The starting design is a nanobody that sits against a BrnT family toxin from Aphanothecaceae, mainly through its CDR loops. Every structure and effect on binding described here is a computed estimate, untested by experiment.

Target sequence: MQIGYDPQKNQKNIVERGLPFDNVIFLNWEQALIRIDDRKDYGEVRYNAFAIGEDGKAYSVTFTIRGDVVWIISFRRARDKERRLYEQRS

Starting nanobody: QVQLVESGGGLVQAGGSLRLSCAASGSTSGIEIMGWYRQAPGKQRELVAVISTDGATKYADSVEGRSTISSDNAKNTVYLQLSSLKPEDTAVYYCNARSALTALFGRGANYWGQGTQVTVSS

Structure prediction before any mutation:
């Protein structure tokens, strides 16, 4: 699998959040909570992932899949609400 | 499956350098990340440095600026160059090779080497 993204969105995320989109590879995808984002018709299937990083912090990733490419739409720290939903899963 | 063999550890004086190597053999399909973690006596295993197949890297703060991770995909080998070594770097260094995004398709894998001792004398 490869990572793809809009370079301008990636640069903005680096400047504003310190989170290069390439760094999503280092999240714990094996234990991630992933859901389909069906709030709108985006013209493609979008996913929301909640995952823990190497630093023990929780992150939220919105992405779509285009062939062998995981296309990153957003990458940020998870909100407290999202963390609580992850902790309730079993 | 996959076997990981570390080499390059040993005894070195403070201020010195070491180059660790980790060679992967076996079926490496689905491996997206390789690198090193370390564990000192009485402490938990911690990140040192990792590299993805696309060349993205992540370093622990404690080694950033004095370490470089690189890969030779033709040999399925990753290298960690450590410099300006300190007694605090004394630990067993474990190679790790794992899936990341491939786990989205149910093909996750996670392999560990046996470890190589690095001892830094003052």
């Amino acid at each position: 699998m490869q990572i793809g993204y809009d370079p301008q969105k990636n640069q903005k995320n680096i400047v504003e959040r310190g989170l290069p989109f390439d760094n999503v590879i280092f999240l714990n995808w094996e234990q991630a909570l992933i859901r389909i984002d069906d709030r709108k018709d985006y013209g493609e299937v979008r996913y929301n992932a909640f995952a823990i990083g190497e630093d023990g912090k929780a992150y939220s990733v919105t992405f779509t899949i285009r062939g062998d490419v995981v296309w990153i739409i957003s990458f940020r720290r998870a909100r407290d609400k999202e963390r609580r939903l992850y902790e309730q899963r079993s | 499956q996959v076997q990981l063999v570390e080499s390059g550890g040993g005894l070195v004086q403070a201020g010195g350098s070491l180059r660790l190597s980790c060679a992967a053999s076996g079926s490496t399909s689905g491996i997206e990340i390789m690198g090193w973690y370390r564990q000192a006596p009485g402490k938990q295993r911690e990140l040192v440095a990792v590299i993805s197949t696309d060349g993205a890297t992540k370093y622990a703060d404690s080694v950033e600026g004095r370490s470089t991770i690189s890969s030779d995909n033709a040999k399925n080998t990753v290298y960690l160059q450590l410099s300006s070594l300190k007694p605090e770097d004394t630990a067993v260094y474990y190679c790790n090779a794992r899936s990341a995004l491939t786990a989205l398709f149910g093909r996750g894998a996670n392999y560990w080497g046996q470890g190589t001792q690095v001892t830094v004398s003052s």

Residues are numbered sequentially along each chain, without an antibody numbering scheme. The binder's CDR1 and CDR2 gather around the target's helical Ile25 and Phe26, while binder Tyr37, Leu47, Lys58 and Arg98 meet target Glu54. CDR3 lays Leu101, Leu104 and Phe105 across a hydrophobic surface that includes target Met1, Trp29, Phe63 and Ile65. Substitutions are always in the binder, and each design is built on and compared with the best so far, called the template.

The first design has valine in place of Ile33, which packs against target Ile25 and Phe26, and tyrosine in place of Thr102, which only grazes target Met1. It is predicted to bind better and becomes the template. Val33 keeps the same partners, while Tyr102 packs against Met1 and hydrogen-bonds to its backbone. Binder Arg98 also gains a hydrogen bond to the backbone of target Phe26. The added contacts may help, but neither substitution can be credited alone.

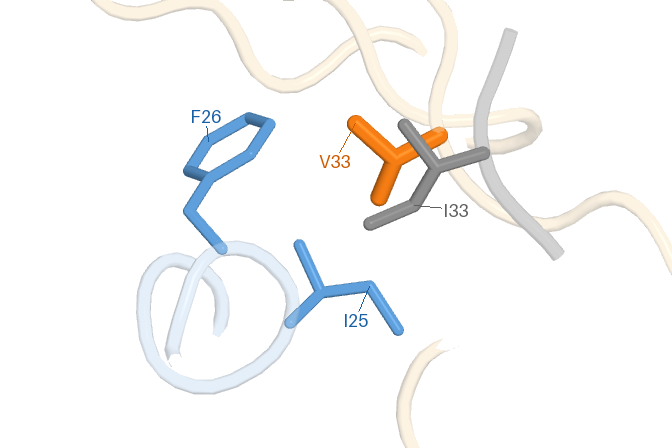
Valine in place of Ile33 beside target Ile25 and Phe26, with the old side chain gray, the new one orange and target residues blue. The close-ups each come from a single predicted structure, whose polar contacts are dashed; the discussion ignores those that don't recur across predictions.

Leucine in place of Tyr102 then revisits that contact with target Met1. This design ranks higher and is carried forward. Leu102 keeps the packing without the hydrogen bond, and binder Leu104 now reaches target Ile34. An aliphatic side chain may fit the flexible methionine more comfortably than a ring.

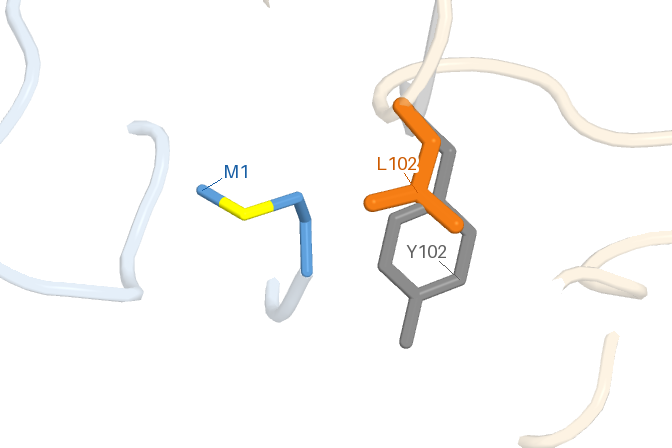
Leucine in place of Tyr102, next to target Met1.

The next design has proline in place of Val50, which rests on target Phe26, proline in place of Leu101, which touches target Met1, Ile3, Ile25, Trp29 and Val70, and tyrosine in place of Phe105, which lies against target Met1 and Ile65. It ranks far lower and yields no reliable pose. Proline restricts the backbone and removes its amide hydrogen, so either proline could distort the binding surface.

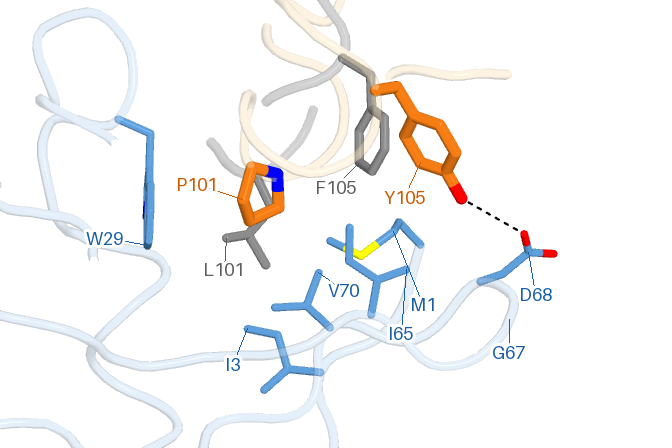
Proline in place of Leu101 and tyrosine in place of Phe105, with target Met1, Ile3, Trp29, Ile65 and Val70.

Another combines aspartate in place of Thr57, at the fringe of target Asn23 and Phe26, histidine in place of Lys58, which packs on target Phe26 and Glu54, and methionine in place of Arg98, the salt-bridge partner of Glu54. Predicted binding is far worse, and the placement is uncertain. Removing positive charge and adding negative charge near a glutamate is a plausible cause.

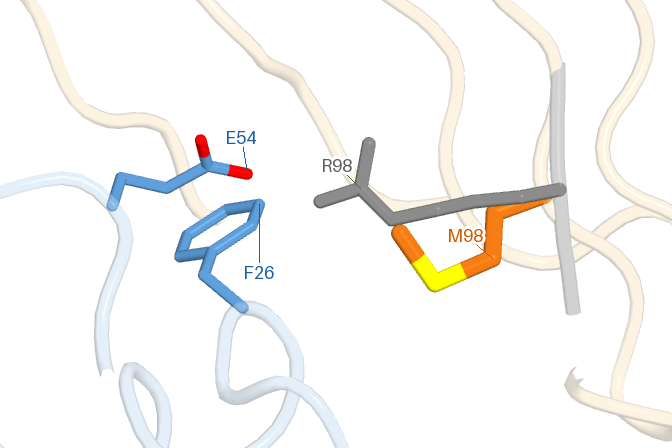
Methionine in place of Arg98, overlaid on the template's pose near target Phe26 and Glu54.

Histidine in place of Glu32, which brushes target Met1 and Ile25, is paired with glycine in place of Ser52, which packs on target Ile25 and Phe26. The pair is computed to be strongly unfavorable. With no dependable pose, lost packing and altered loop shape remain only possible explanations.

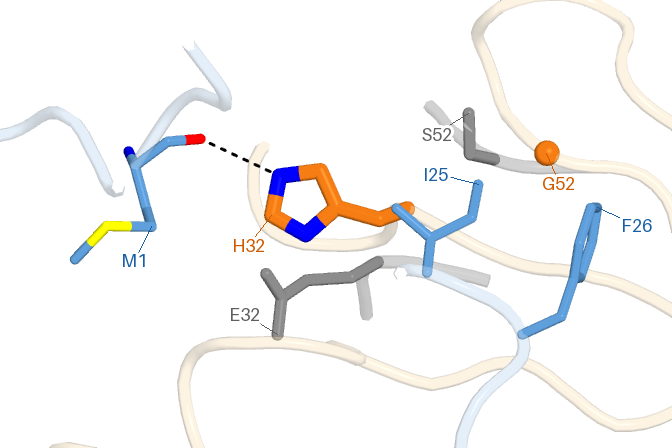
Glycine in place of Ser52 and histidine in place of Glu32, with target Met1, Ile25 and Phe26.

Around target Phe26, one design has phenylalanine in place of Val33, isoleucine in place of Ala56 and valine in place of Lys58. All the original residues touch that ring, with Val33 also meeting target Ile25 and Lys58 target Glu54. The design ranks far lower. Contact with Phe26 persists and Ile56 reaches target Asp22, but binder positions 58 and 37 stop packing on Glu54. Crowding or the lost positive charge may be responsible.

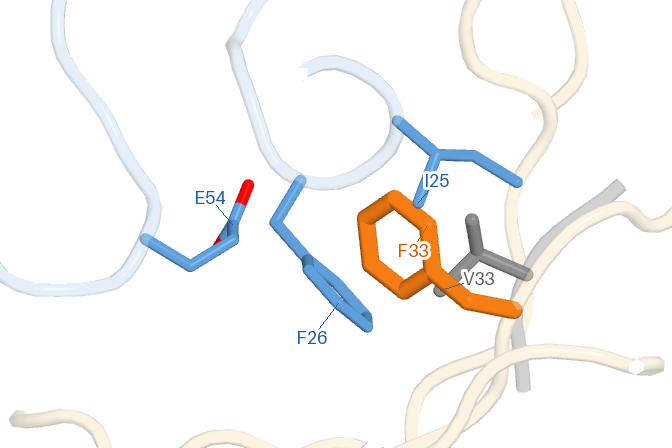
Phenylalanine in place of Val33, with target Ile25, Phe26 and Glu54.

Phenylalanine in place of Leu101 alters the residue lying among target Met1, Ile3, Ile25, Trp29 and Val70. Predicted binding is essentially unchanged, so the template stays. The ring keeps those partners and adds target Val24, while binder Leu102 loses target Met1. The patch appears to accommodate a ring without rewarding it.

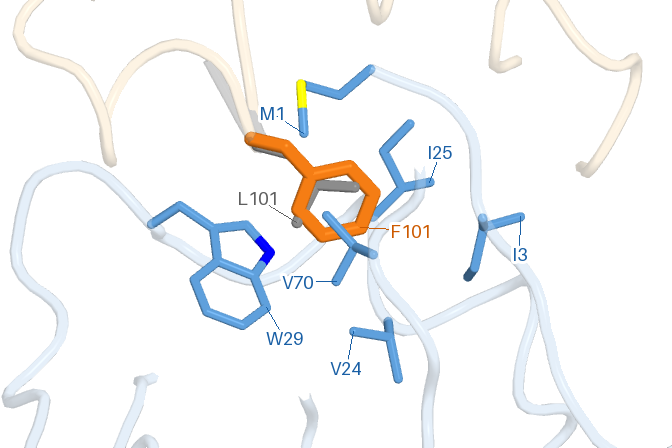
Phenylalanine in place of Leu101 among target Met1, Ile3, Val24, Ile25, Trp29 and Val70.

Asparagine in place of Arg98, which pairs with target Glu54, comes with isoleucine in place of Phe105, which covers target Met1 and Ile65. This combination is predicted to bind far worse, with no trustworthy pose. Short, neutral asparagine cannot form the salt bridge, although the isoleucine may share the blame.

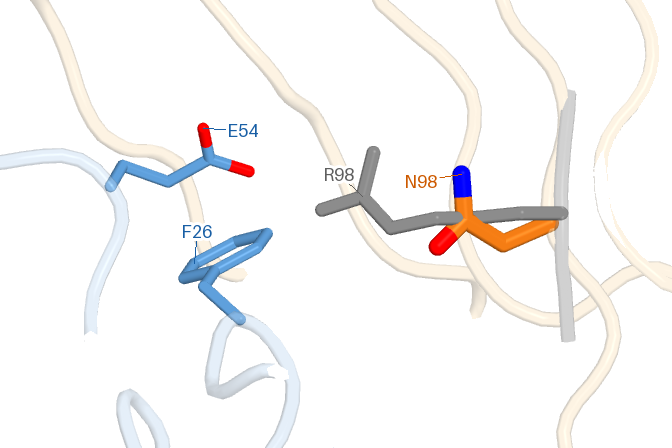
Asparagine in place of Arg98, superimposed on the template's pose beside target Phe26 and Glu54.

Lysine in place of Arg98 keeps a positive charge opposite target Glu54. The substitution is computed to be unfavorable. The salt bridge survives, but binder Tyr37, Leu47 and Lys58 no longer pack on the glutamate. Charge alone seems insufficient, and arginine's longer reach and planar guanidinium group may hold Glu54 among these neighbors.

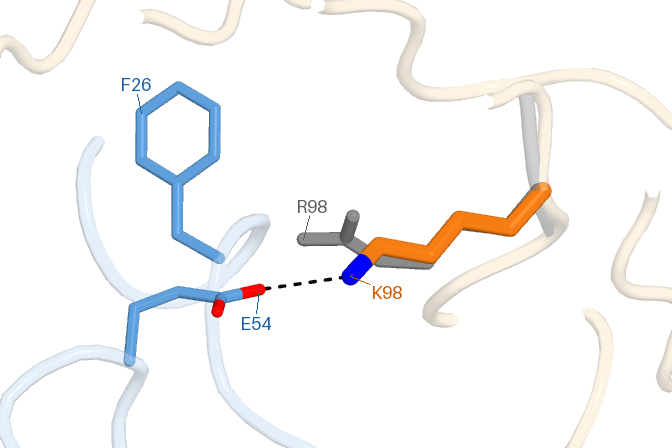
Lysine in place of Arg98, with target Phe26 and Glu54.

A further design has valine in place of Ser52, against target Ile25 and Phe26, and leucine in place of Arg98, opposite target Glu54. It ranks far below the template and cannot be placed with confidence. Leucine offers the carboxylate no polar partner, and branched valine may crowd the helix.

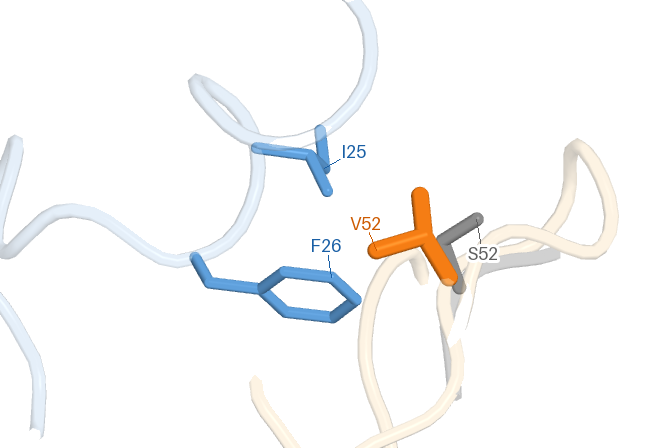
Valine in place of Ser52, laid onto the template's pose at target Ile25 and Phe26.

Threonine in place of Ser52, again at target Ile25 and Phe26, is combined with isoleucine in place of Leu104, which touches target Trp29, Ile34 and Phe63, and tyrosine in place of Phe105, which touches target Met1 and Ile65. The result is computed to be highly unfavorable. Thr52 keeps its partners, but Ile104 retains only Trp29, Tyr105 retains only Met1, and binder Ala56 leaves target Phe26. Thinner hydrophobic packing probably contributes.

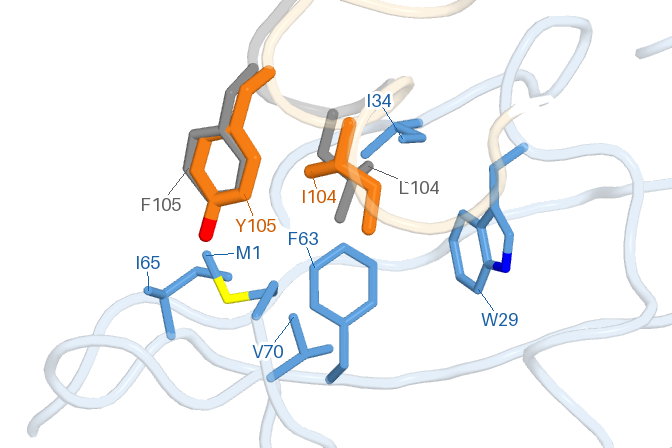
Isoleucine in place of Leu104 and tyrosine in place of Phe105, with target Met1, Trp29, Ile34, Phe63 and Ile65.

Within CDR3, isoleucine in place of Leu101, on the patch around target Ile3 and Val70, accompanies leucine in place of Ala103, which rests on target Trp29. The design is predicted to bind much worse. Ile101 keeps all of leucine's partners and Leu103 adds target Glu30, so the contacts do not explain the decline.

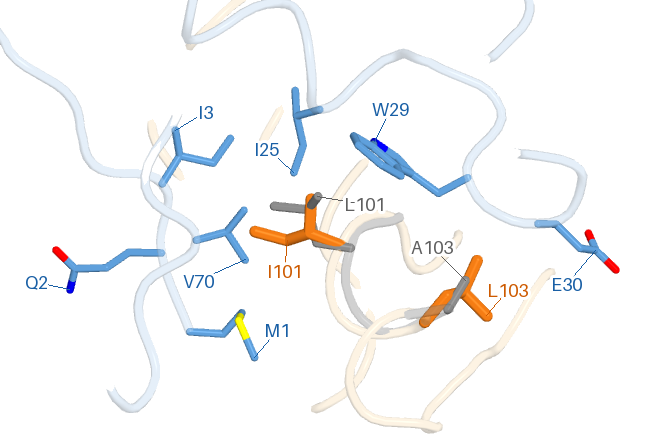
Isoleucine in place of Leu101 and leucine in place of Ala103, near target Ile3, Ile25, Trp29, Glu30 and Val70.

The following design has glycine in place of Asp54, which has no stable target contact, asparagine in place of Ala56, on target Phe26, and alanine in place of Gly108, just within reach of target Glu30. It ranks about level with the template and is not adopted. Asn56 adds target Asp22 and Ala108 packs on Glu30, suggesting that these margins tolerate modest changes.

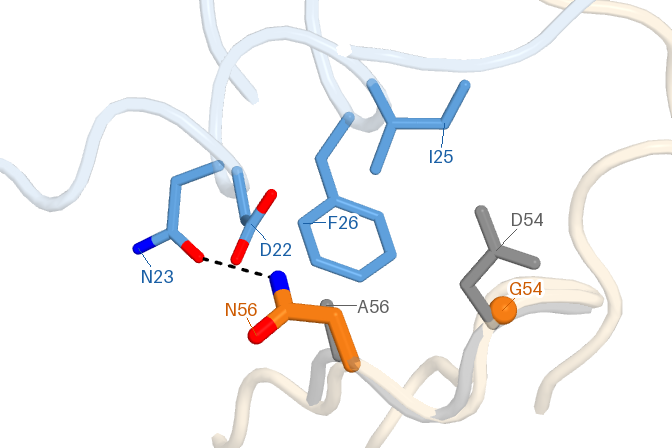
Asparagine in place of Ala56 and glycine in place of Asp54, near target Asp22, Asn23, Ile25 and Phe26.

Glycine in place of Glu32 removes a side chain that only skims target Met1 and Ile25. Predicted binding is far worse. Gly32 makes no lasting contact, binder Leu101 loses target Val70, and binder Leu104 loses target Ile34. The glutamate may act indirectly, helping to position the loops.

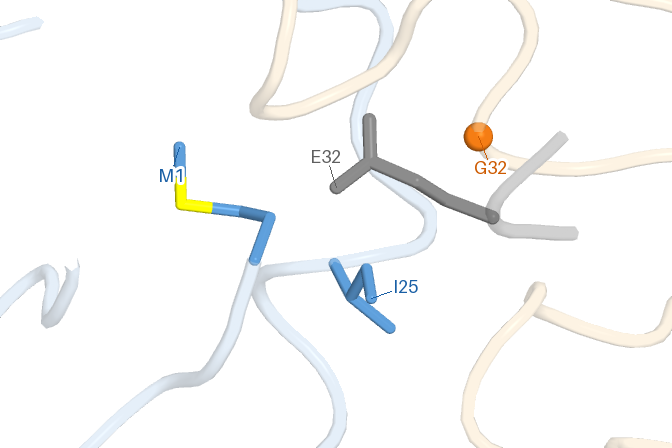
Glycine in place of Glu32, beside target Met1 and Ile25.

Arginine in place of Met34 changes a CDR1 residue with no persistent target contact. The ranking hardly moves, and the template is retained. Arg34 also stays clear of the target, which probably explains the indifference.

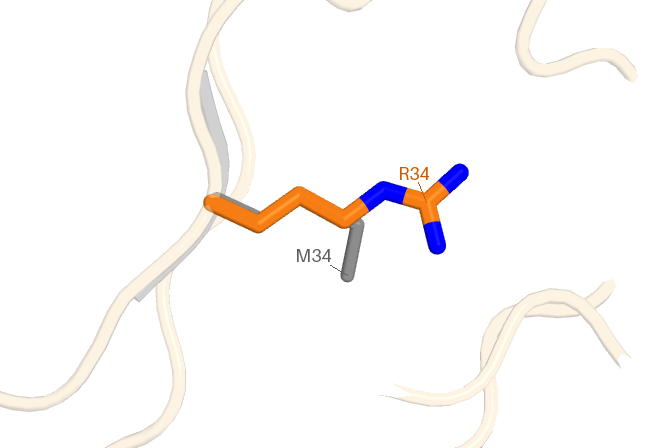
Arginine in place of Met34, with no target residue close enough to be drawn.

Phenylalanine in place of Leu102 puts a ring back at the position touching target Met1. This design ranks lower. The Met1 contact remains, but binder Leu104 loses target Ile34, a contact also absent with tyrosine here. Both rings may seat CDR3 less well than leucine does.

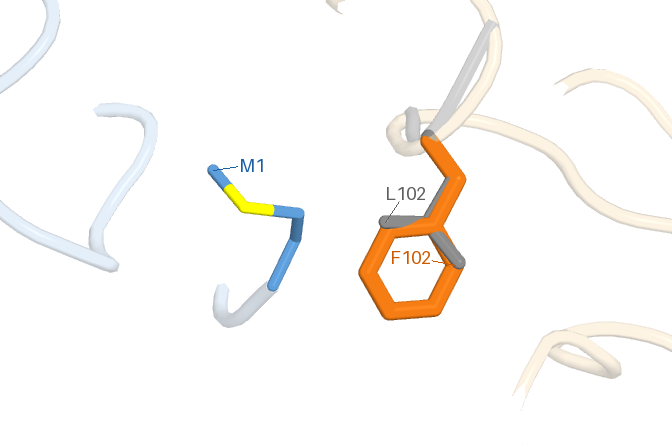
Phenylalanine in place of Leu102, against target Met1.

Arginine in place of Glu32 reverses the charge at the edge of target Met1 and Ile25. The substitution is computed to be strongly unfavorable. The binder shifts, leaving Arg32 faintly touching target Gln2, while binder Val33 loses target Phe26 and binder Ser52 loses both Ile25 and Phe26. As with glycine, the cost seems to arise from disturbed packing elsewhere.

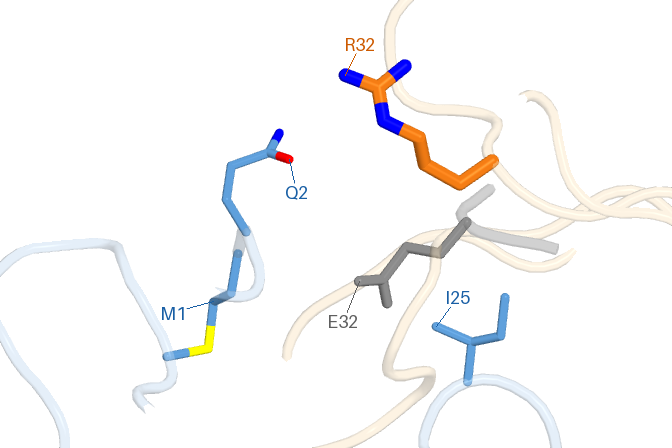
Arginine in place of Glu32, with target Met1, Gln2 and Ile25.

Phenylalanine in place of Leu101, on the hydrophobic patch, now joins arginine in place of Phe105, which packs on target Met1 and Ile65, and histidine in place of Gly108, barely in contact with target Glu30. The design is predicted to bind better and becomes the template. Phe101 again adds target Val24. Arg105 gives up Ile65 but keeps Met1, hydrogen-bonds to the backbone of target Gly67 and forms a salt bridge with target Asp68. His108 packs against Glu30 and hydrogen-bonds to it. Since Phe101 alone is neutral, the new polar contacts are the likelier source of the gain, though their shares cannot be separated.

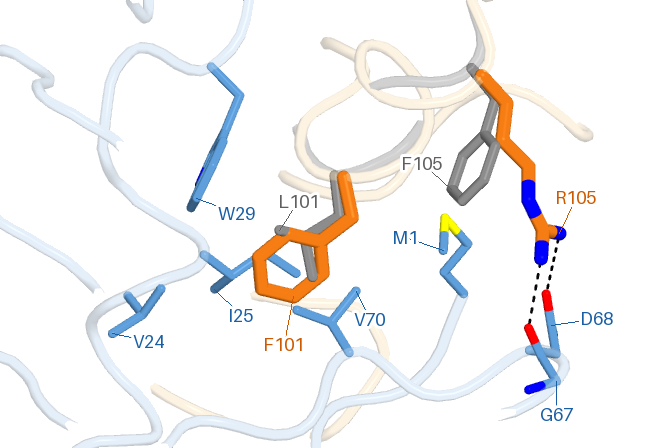
Phenylalanine in place of Leu101 and arginine in place of Phe105, with target Met1, Val24, Trp29, Gly67, Asp68 and Val70.

This design is the best overall, ranking far above the start with a confidently modeled interface. It carries Val33, Phe101, Leu102, Arg105 and His108.

Final nanobody: QVQLVESGGGLVQAGGSLRLSCAASGSTSGIEVMGWYRQAPGKQRELVAVISTDGATKYADSVEGRSTISSDNAKNTVYLQLSSLKPEDTAVYYCNARSAFLALRGRHANYWGQGTQVTVSS

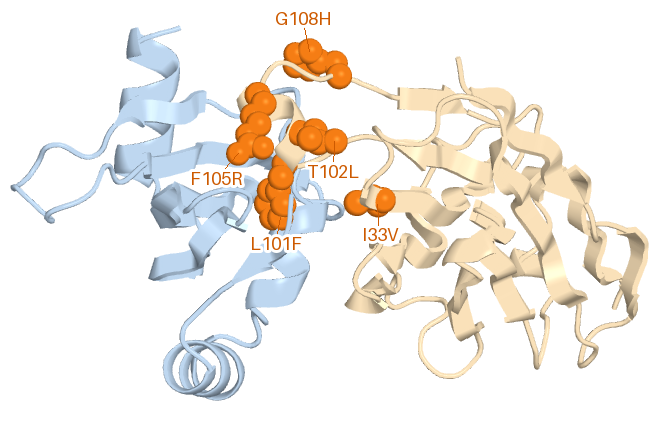
The final complex, with the target pale blue, the binder pale orange and side chains that differ from the start as orange spheres.

Against this target, the predictions favor a hydrophobic center bordered by matched polar groups. Binder position 101 takes leucine or phenylalanine on the patch around target Ile3, Trp29 and Val70, with Leu104 covering target Trp29 and Phe63. Leucine is preferred to a ring at 102, although it has no steady target contact in the final design. Compact binder residues at 33, 50, 52 and 56 suit target Ile25 and Phe26. At the border, the models favor binder Arg98 opposite target Glu54 and, as a pair, Arg105 toward target Asp68 and His108 toward target Glu30. They argue most directly against replacing binder Arg98, even with lysine, or Glu32, despite its faint contact. On the weaker evidence of combined substitutions, they also discourage prolines at 50 and 101, isoleucine at 101 or 104, and large hydrophobic side chains crowded around target Phe26.